Researcher: This site mixes exposed hydrophobic side chains and strand backbone with several glutamates, so a binder has to cover a greasy surface while satisfying the polar groups around it. The target is a DUF1902 domain-containing protein from Betaproteobacteria, and the binder is an antibody Fv.

Target: MNRYCIWFLTPDDEVLRRAEVALDNTIHCHAVLEEIESQLAIDCGLSSVVIMEWKRFEEPAPSPFA

Starting design: VH: EVQLVQSGAEVKKPGESLKISCKGSGYSFTDYFIGWVRQMPGKGLEWMGYIEPKKDFKRYSEKFKVQVTISADKSISTAYLQWSSLKASDTAMYYCARSSEESGSGTVLGVWGQGTLVTVSS VL: DIVMTQTPLSLSVTPGQPASISCRSSQSLDEEYQPMSLHWYLQKPGQSPQLLIYEVSNRASGVPDRFSGSGSGTDFTLKISRVEAEDVGVYYCMQVLNGLPTFGQGTKVEIK

Computed backbone of the complex, before any changes:
């Protein structure tokens, strides 16, 4: 799993929104971004979404036990 | 080769309208943002706004929001910057730029056009 | 609007010597839920600007390793370890908080 932080906008307002997504693949082409935009629009009840920035998270170390 | 080719220099009078163009080639035009940057004579760079052509999504710097219109025609891979009524203070070099492939950001300007000089004088 | 302040505004450098350019923002670019990117551009005499450094410290493709960027919060620095004649021009920082870029006023680098 590849975890990403996604910052996105919608034409309906000027509020920059943030989401975390997990993908089996990396964001290696624009088709992947379009899939994420479509899913975010559905999940947030928005007419459309434009991704402004994305960054891959470093996976945190497993919880140090105690 | 990725290129942005801008329309030629313009000499206009105050009050006239103007539409300058930025044609993209060598890439999928709708996959990238196109931004516009102003450089007044002897001055620095000022970001004006951008367009995401696939969804016709636009944002403007507050300074330029009511002064210009940004648009695109996807069928000819061309972005536009437009004034309805030019002022002498609009005299400047205008650059278009495409977002970079290297950053995960649509606002990082990776490929630049050659610039269009607009001169507005009586 | 976020104001980006560059110092110095002009810099005259002996070839082969280091150069350092500072960029300071009017507010922190280290937003917790919105990683802020600071980018550097170079405009050589008579040319369009070109991307030099993206996301604080990453060199754009084709940029020599004598260029390096660093910083966080409100303070960012571009360094040239050994200035060459081809490095002359005006250097601009640009912030991108909330997807609304602003440029610094530029730093002119000359060879003396």
């Amino acid at each position: 799993m590849n975890r990403y932080c996604i910052w996105f906008l919608t034409p309906d307002d000027e509020v920059l929104r943030r989401a975390e997504v997990a993908l089996d693949n990396t964001i290696h082409c624009h088709a992947v971004l379009e899939e994420i935009e479509s899913q975010l629009a559905i999940d947030c009840g928005l007419s459309s979404v434009v991704i402004m920035e994305w960054k891959r998270f470093e996976e945190p170390a497993p919880s140090p036990f105690a | 080769e990725v290129q942005l080719v801008q329309s030629g220099a313009e000499v206009k009078k105050p009050g006239e309208s103007l539409k300058i163009s930025c044609k993209g080639s060598g890439y999928s035009f709708t996959d990238y943002f196109i931004g516009w940057v102003r450089q007044m004579p002897g001055k620095g760079l000022e970001w004006m706004g951008y367009i995401e052509p696939k969804k016709d999504f636009k944002r403007y710097s507050e300074k330029f929001k009511v002064q210009v219109t940004i648009s695109a025609d996807k069928s000819i891979s061309t972005a536009y910057l437009q004034w309805s009524s030019l002022k002498a203070s609009d005299t400047a070099m205008y650059y278009c730029a495409r977002s970079s492939e290297e950053s995960g950001s649509g606002t990082v300007l990776g490929v630049w056009g050659q610039g269009t000089l607009v001169t507005v004088s009586s | 609007d976020i104001v980006m302040t560059q110092t110095p505004l002009s810099l005259s450098v002996t070839p082969g010597q280091p150069a350092s350019i500072s960029c300071r923002s009017s507010q922190s670019l280290d937003e917790e839920y919105q990683p802020m990117s600071l980018h550097w551009y170079l405009q050589k005499p008579g040319q369009s600007p070109q991307l030099l450094i993206y996301e604080v410290s990453n060199r754009a493709s084709g940029v020599p390793d004598r260029f390096s960027g660093s910083g966080s919060g409100t303070d960012f620095t571009l360094k040239i370890s050994r200035v060459e004649a081809e490095d002359v021009g005006v250097y601009y920082c640009m912030q991108v908080l909330n997807g609304l870029p602003t440029f610094g006023q530029g730093t002119k680098v000359e060879i003396k």

Where do they meet?

Modeller: Every structure here is a model, and every effect on binding is computed from those models, not measured. With each chain numbered sequentially, VH Phe33, Tyr50 and Phe57 cover a patch that includes target Leu9, Val50 and Met52. VH Lys54 and Lys55 pair with target Glu34 and Glu37 on a helix, and the CDR-H3 backbone hydrogen-bonds to a target strand.

Researcher: That is our baseline. VL Tyr33 lies against target Arg18 and has a backbone hydrogen bond to target Trp7. What does Y33G do?

Modeller: Computed binding holds level, so the baseline stays. Glycine only grazes those residues, but VL Glu32 gains a backbone hydrogen bond to target Arg18, which may compensate.

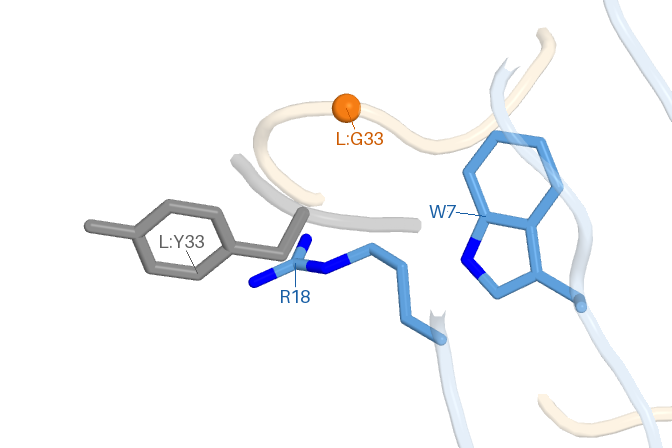
VL Y33G is shown near target Trp7 and Arg18, with the old residue gray, the new one orange and the target's residues blue. Here and below, any dashes link polar atoms that lie close in one sampled model; the text counts only contacts that most of the models share.

Researcher: VH Tyr50 rests on target Met52. What about Y50R?

Modeller: It is expected to hurt. The arginine cannot be placed reliably, so losing aromatic packing on methionine is only a tentative explanation.

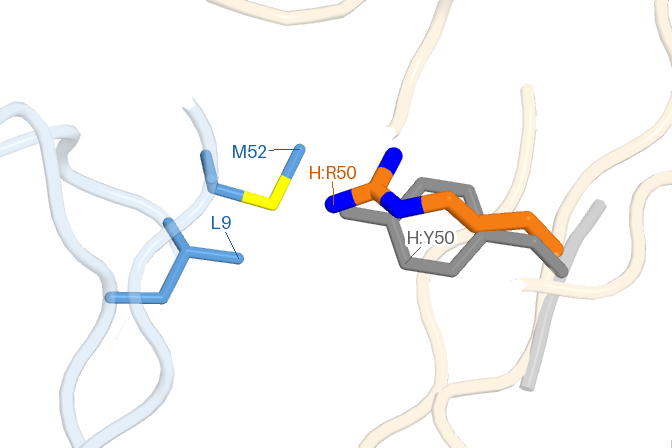
VH Y50R is shown with target Leu9 and Met52.

Researcher: VH Gly104 bonds backbone to backbone with target Trp54. And G104D?

Modeller: The prediction hardly moves. Aspartate keeps that bond and adds packing and another hydrogen bond to Trp54, while VL Tyr33 leaves target Arg18. Extra local contacts need not bring a net gain.

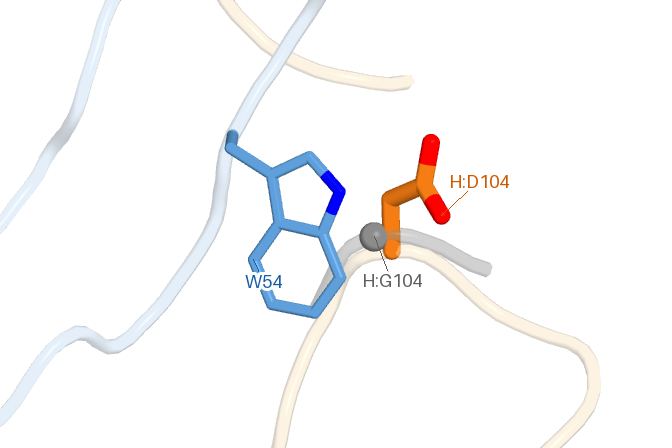
VH G104D is shown with target Trp54.

Researcher: VH Gly106 makes a similar backbone bond with target Met52. How does G106I fare?

Modeller: Computed binding is about the same. Isoleucine keeps the bond and lies against target Met52 and Trp54. Two losses may offset that: VH Lys55's bond to target Val49 and VH Phe57's contact with target Thr10.

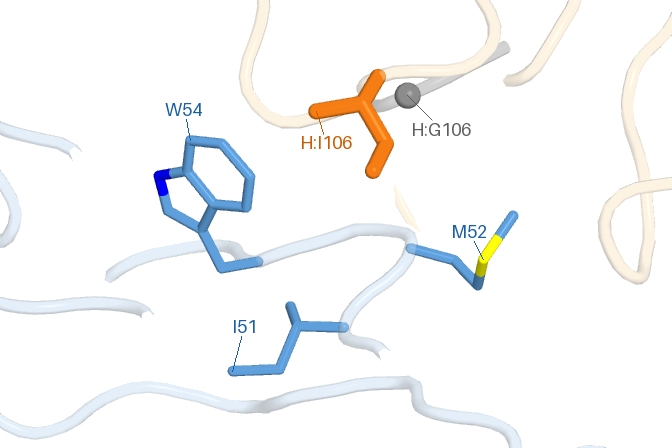
VH G106I appears beside target Ile51, Met52 and Trp54.

Researcher: And VH G104I, at the glycine paired with target Trp54?

Modeller: That is predicted to weaken binding. Isoleucine touches target Trp54 and Lys55, but the backbone bond disappears. Its branched side chain may disturb the loop's alignment with the strand.

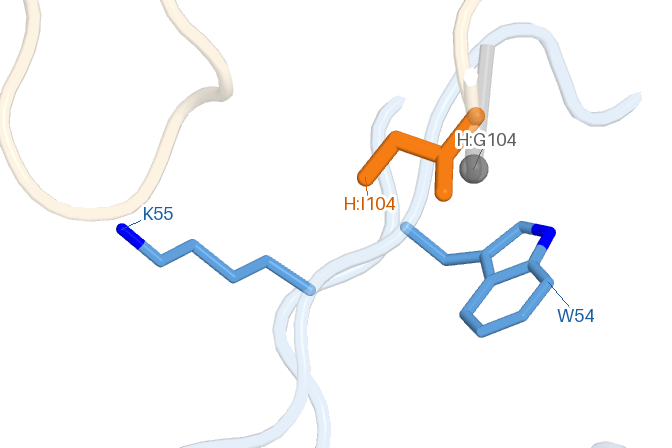
VH G104I appears beside target Trp54 and Lys55.

Researcher: VH Asp31 touches target His30 and bonds to it through the backbone, but sits near the like charge of target Glu34. What happens with D31K?

Modeller: Computed binding goes down. Lysine keeps both His30 interactions and removes the apparent repulsion, so the contacts don't explain this result.

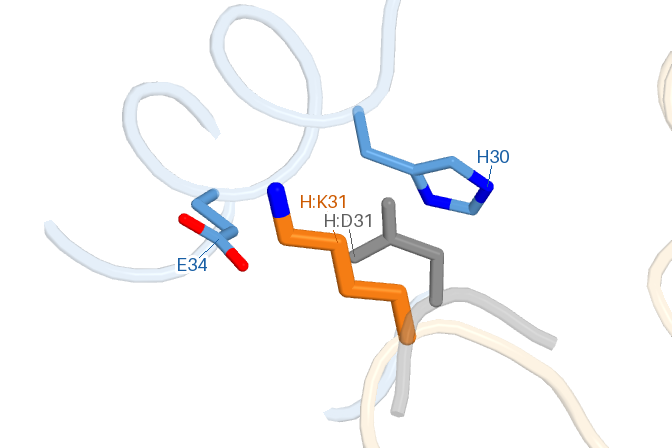
VH D31K is drawn with target His30 and Glu34.

Researcher: VH Thr107 only brushes target Met52. What does T107G do?

Modeller: It is expected to hurt. Glycine has no lasting target contact, and VH Tyr32 comes away from target His30. Threonine may help hold the loop's shape.

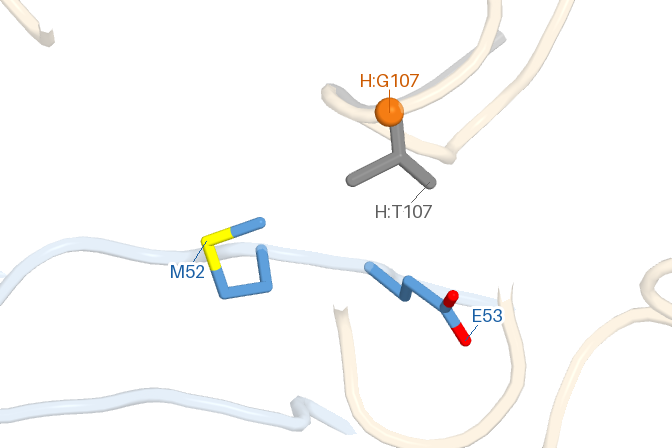
VH T107G is drawn with target Met52 and Glu53.

Researcher: VH Glu52 lies against target Val50. What about E52Y?

Modeller: Computed binding goes up, and this becomes the baseline. Tyrosine also lies against Val50, and a neutral ring probably suits that hydrophobic spot on an acidic surface better than a carboxylate. Elsewhere, VL Glu55 gains a salt bridge to target Lys55, while contacts with target Thr10 and Trp7 are lost by VH Phe57 and VL Gln34, respectively.

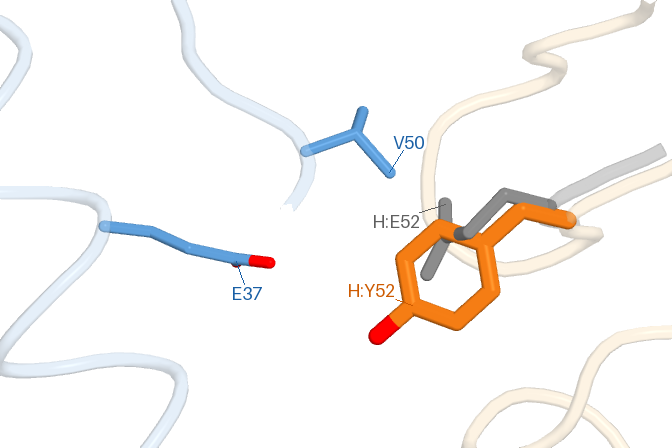
VH E52Y is shown with target Glu37 and Val50.

Researcher: This step combines VH D31T+R59L with VL M36Y. Asp31 meets target His30, Arg59 touches target Leu9, and Met36 has no stable target contact. What follows?

Modeller: The set is predicted to weaken binding. Thr31 touches His30 without the backbone bond, Leu59 only skims target Leu9 and Glu14, and Tyr36 scarcely reaches target Lys55. The lost bond and looser packing may matter, but no single mutation can be blamed.

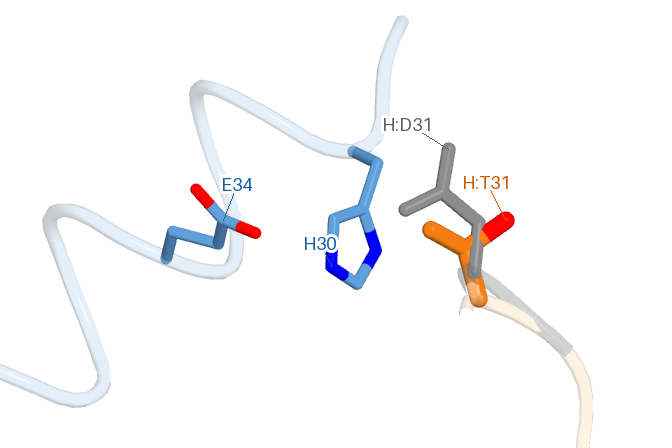
VH D31T is shown with target His30 and Glu34.

Researcher: VH Ser105 sits against target Glu53. How about S105N?

Modeller: Computed binding drops. Asparagine still touches Glu53, but CDR-L1 contacts rearrange and VL Glu55 loses its salt bridge to target Lys55, so the cost may be indirect.

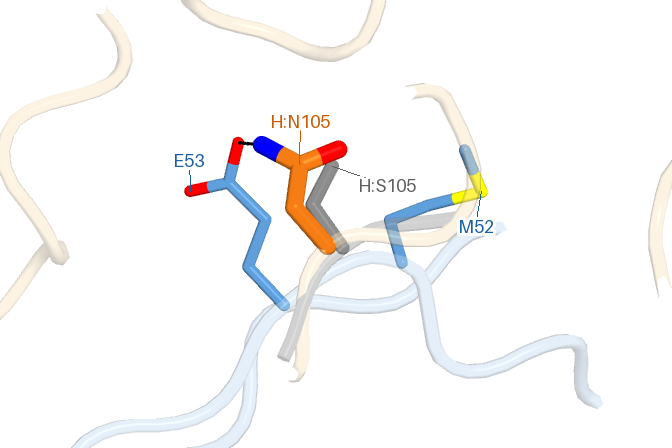
VH S105N appears beside target Met52 and Glu53.

Researcher: What about VH G106R, at the glycine bonded to target Met52's backbone?

Modeller: It is predicted to strengthen binding and joins the baseline. Arginine keeps the bond, lies along target Met52 and Trp54, and forms a salt bridge with target Glu37. Isoleucine offered similar packing without a gain, so the charge pair is a likely contributor. VL Gln34 also gains contacts with target Trp7 and Glu53, while VL Glu55 loses its bridge.

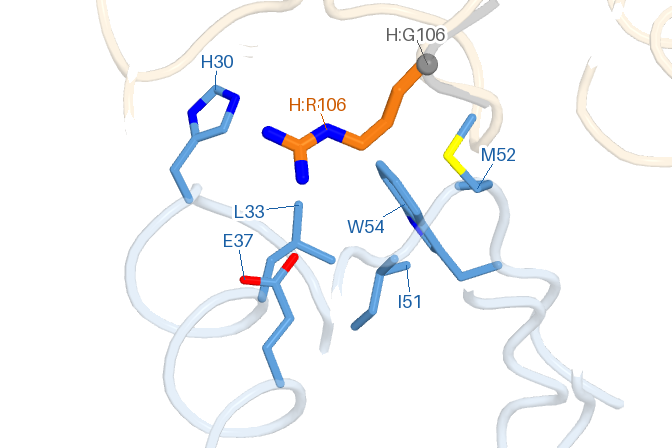
VH G106R is shown among target His30, Leu33, Glu37, Ile51, Met52 and Trp54.

Researcher: VL Val96 just reaches target Glu53. And V96T?

Modeller: No real change is predicted, so valine stays. Threonine's contact is equally faint, probably too marginal for its hydroxyl to matter.

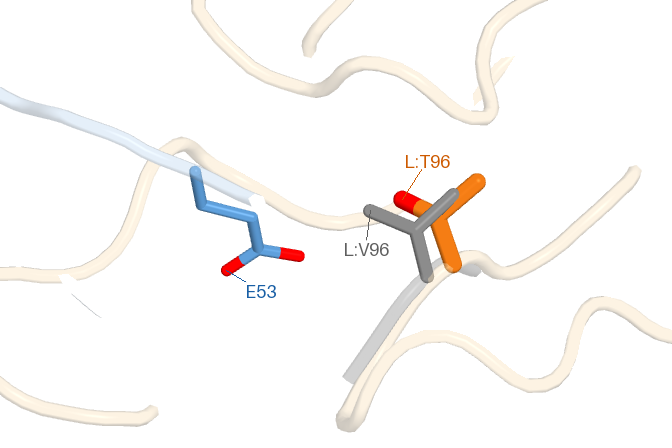
VL V96T is drawn with target Glu53.

Researcher: VH Asp31 and Tyr32 meet target His30, and VH Arg59 now touches target Leu9 and Glu14. What does D31R+Y32L+R59T do?

Modeller: Together they are expected to hurt. Arg31 forms a salt bridge with target Glu34 but leaves His30, Leu32 stays on His30, and Thr59 loses steady contact. VH Arg106 also stops packing against target Met52. These losses may outweigh the new bridge, though their shares are unknown.

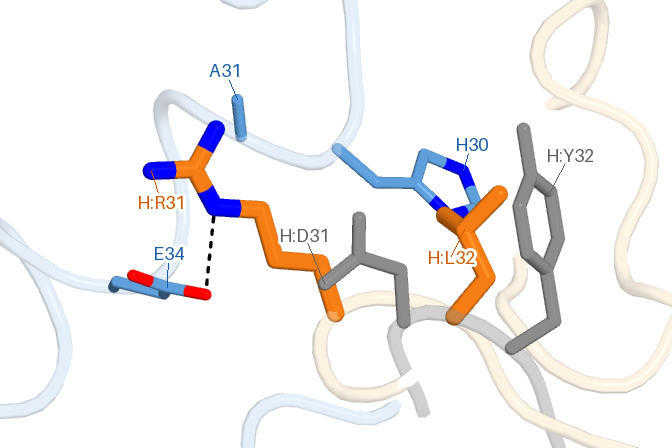
VH D31R+Y32L is drawn with target His30, Ala31 and Glu34.

Researcher: VH Lys54 lies against target Glu34 in a salt bridge. What happens with K54G?

Modeller: Computed binding is essentially unchanged, and the baseline keeps lysine. The bridge goes and VH Asp31 shifts from target His30 to Ala31, but VH Tyr52 gains packing and a hydrogen bond with target Glu37, perhaps making up the difference.

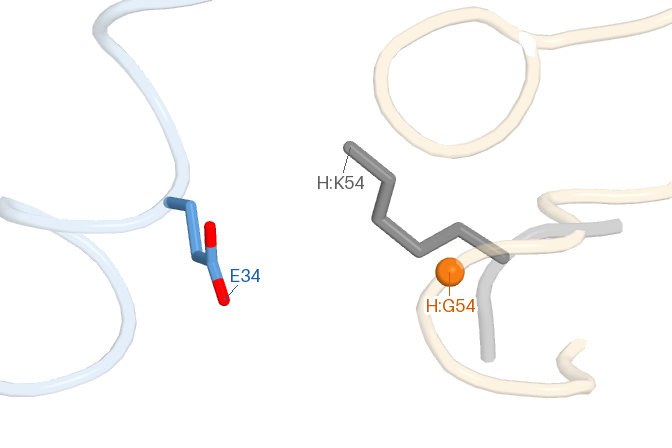
VH K54G is shown with target Glu34.

Researcher: Consider VH S105N with VL Y33G+G99A. Ser105 touches target Glu53, Tyr33 now leans on residue Phe57 of the target, and Gly99 grazes target Met52. How does this step fare?

Modeller: Computed binding rises, and all three enter the baseline. Asn105 hydrogen-bonds to Glu53, Ala99 settles against Met52, and Gly33 has no lasting target contact. VH Lys65, in the framework, gains a salt bridge to target Glu14. On earlier baselines, S105N alone was predicted to hurt and Y33G was neutral. Alanine's methyl may help, or the changed surroundings may suit asparagine, but neither effect is isolated.

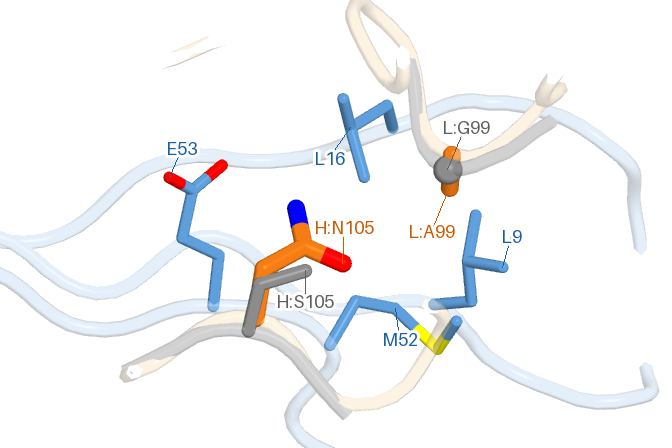
VH S105N and VL G99A appear with target Leu9, Leu16, Met52 and Glu53.

Researcher: VH Gly104 still pairs with target Trp54's backbone. What about G104S?

Modeller: Predicted binding stays level, so glycine remains. Serine keeps the pairing and adds packing and a hydrogen bond to Trp54's backbone. As with aspartate, preserving the original bond seems to matter more than adding contacts.

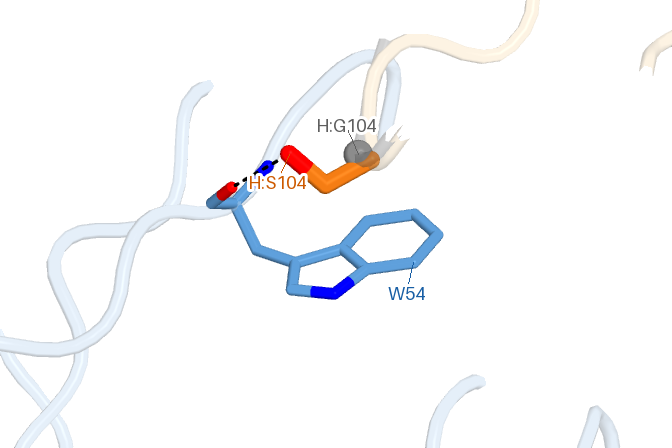
VH G104S appears beside target Trp54.

Researcher: Which design comes out best?

Modeller: The one carrying VH E52Y+S105N+G106R and VL Y33G+G99A. Its predicted binding is far better than the start's, and its interface is modelled with confidence.

Final design: VH: EVQLVQSGAEVKKPGESLKISCKGSGYSFTDYFIGWVRQMPGKGLEWMGYIYPKKDFKRYSEKFKVQVTISADKSISTAYLQWSSLKASDTAMYYCARSSEESGNRTVLGVWGQGTLVTVSS VL: DIVMTQTPLSLSVTPGQPASISCRSSQSLDEEGQPMSLHWYLQKPGQSPQLLIYEVSNRASGVPDRFSGSGSGTDFTLKISRVEAEDVGVYYCMQVLNALPTFGQGTKVEIK

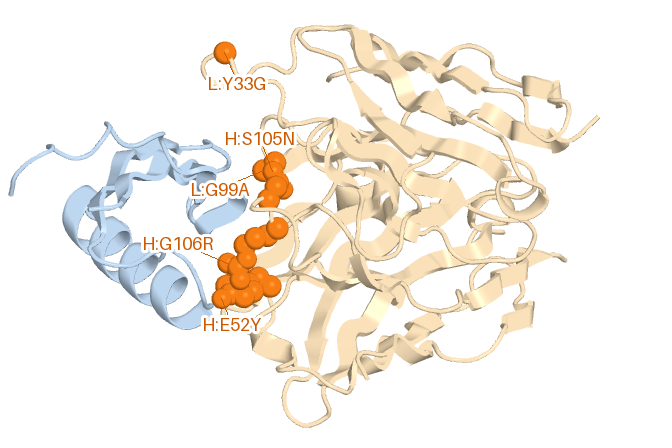
The whole final complex is shown with the target pale blue, the binder pale orange and side chains that differ from the start as orange spheres.

Researcher: What does this target want from a binder?

Modeller: The predictions favor aromatic cover over target Val50 and Met52 from VH positions 33, 50, 52 and 57, together with backbone pairing from VH 104 and 106 to target Trp54 and Met52. They favor positive charge near target Glu37, supplied by VH Lys55 and Arg106, whereas the bridge from VH Lys54 appears dispensable. Asparagine at VH 105 and alanine at VL 99 are supported only as part of their combination.

They argue against isoleucine at VH 104, where glycine or a small polar residue fits, and against arginine at VH 50 or glycine at VH 107. They also favor keeping VH Asp31: despite its acidic neighbor on the target, every variant replacing it has lower computed binding.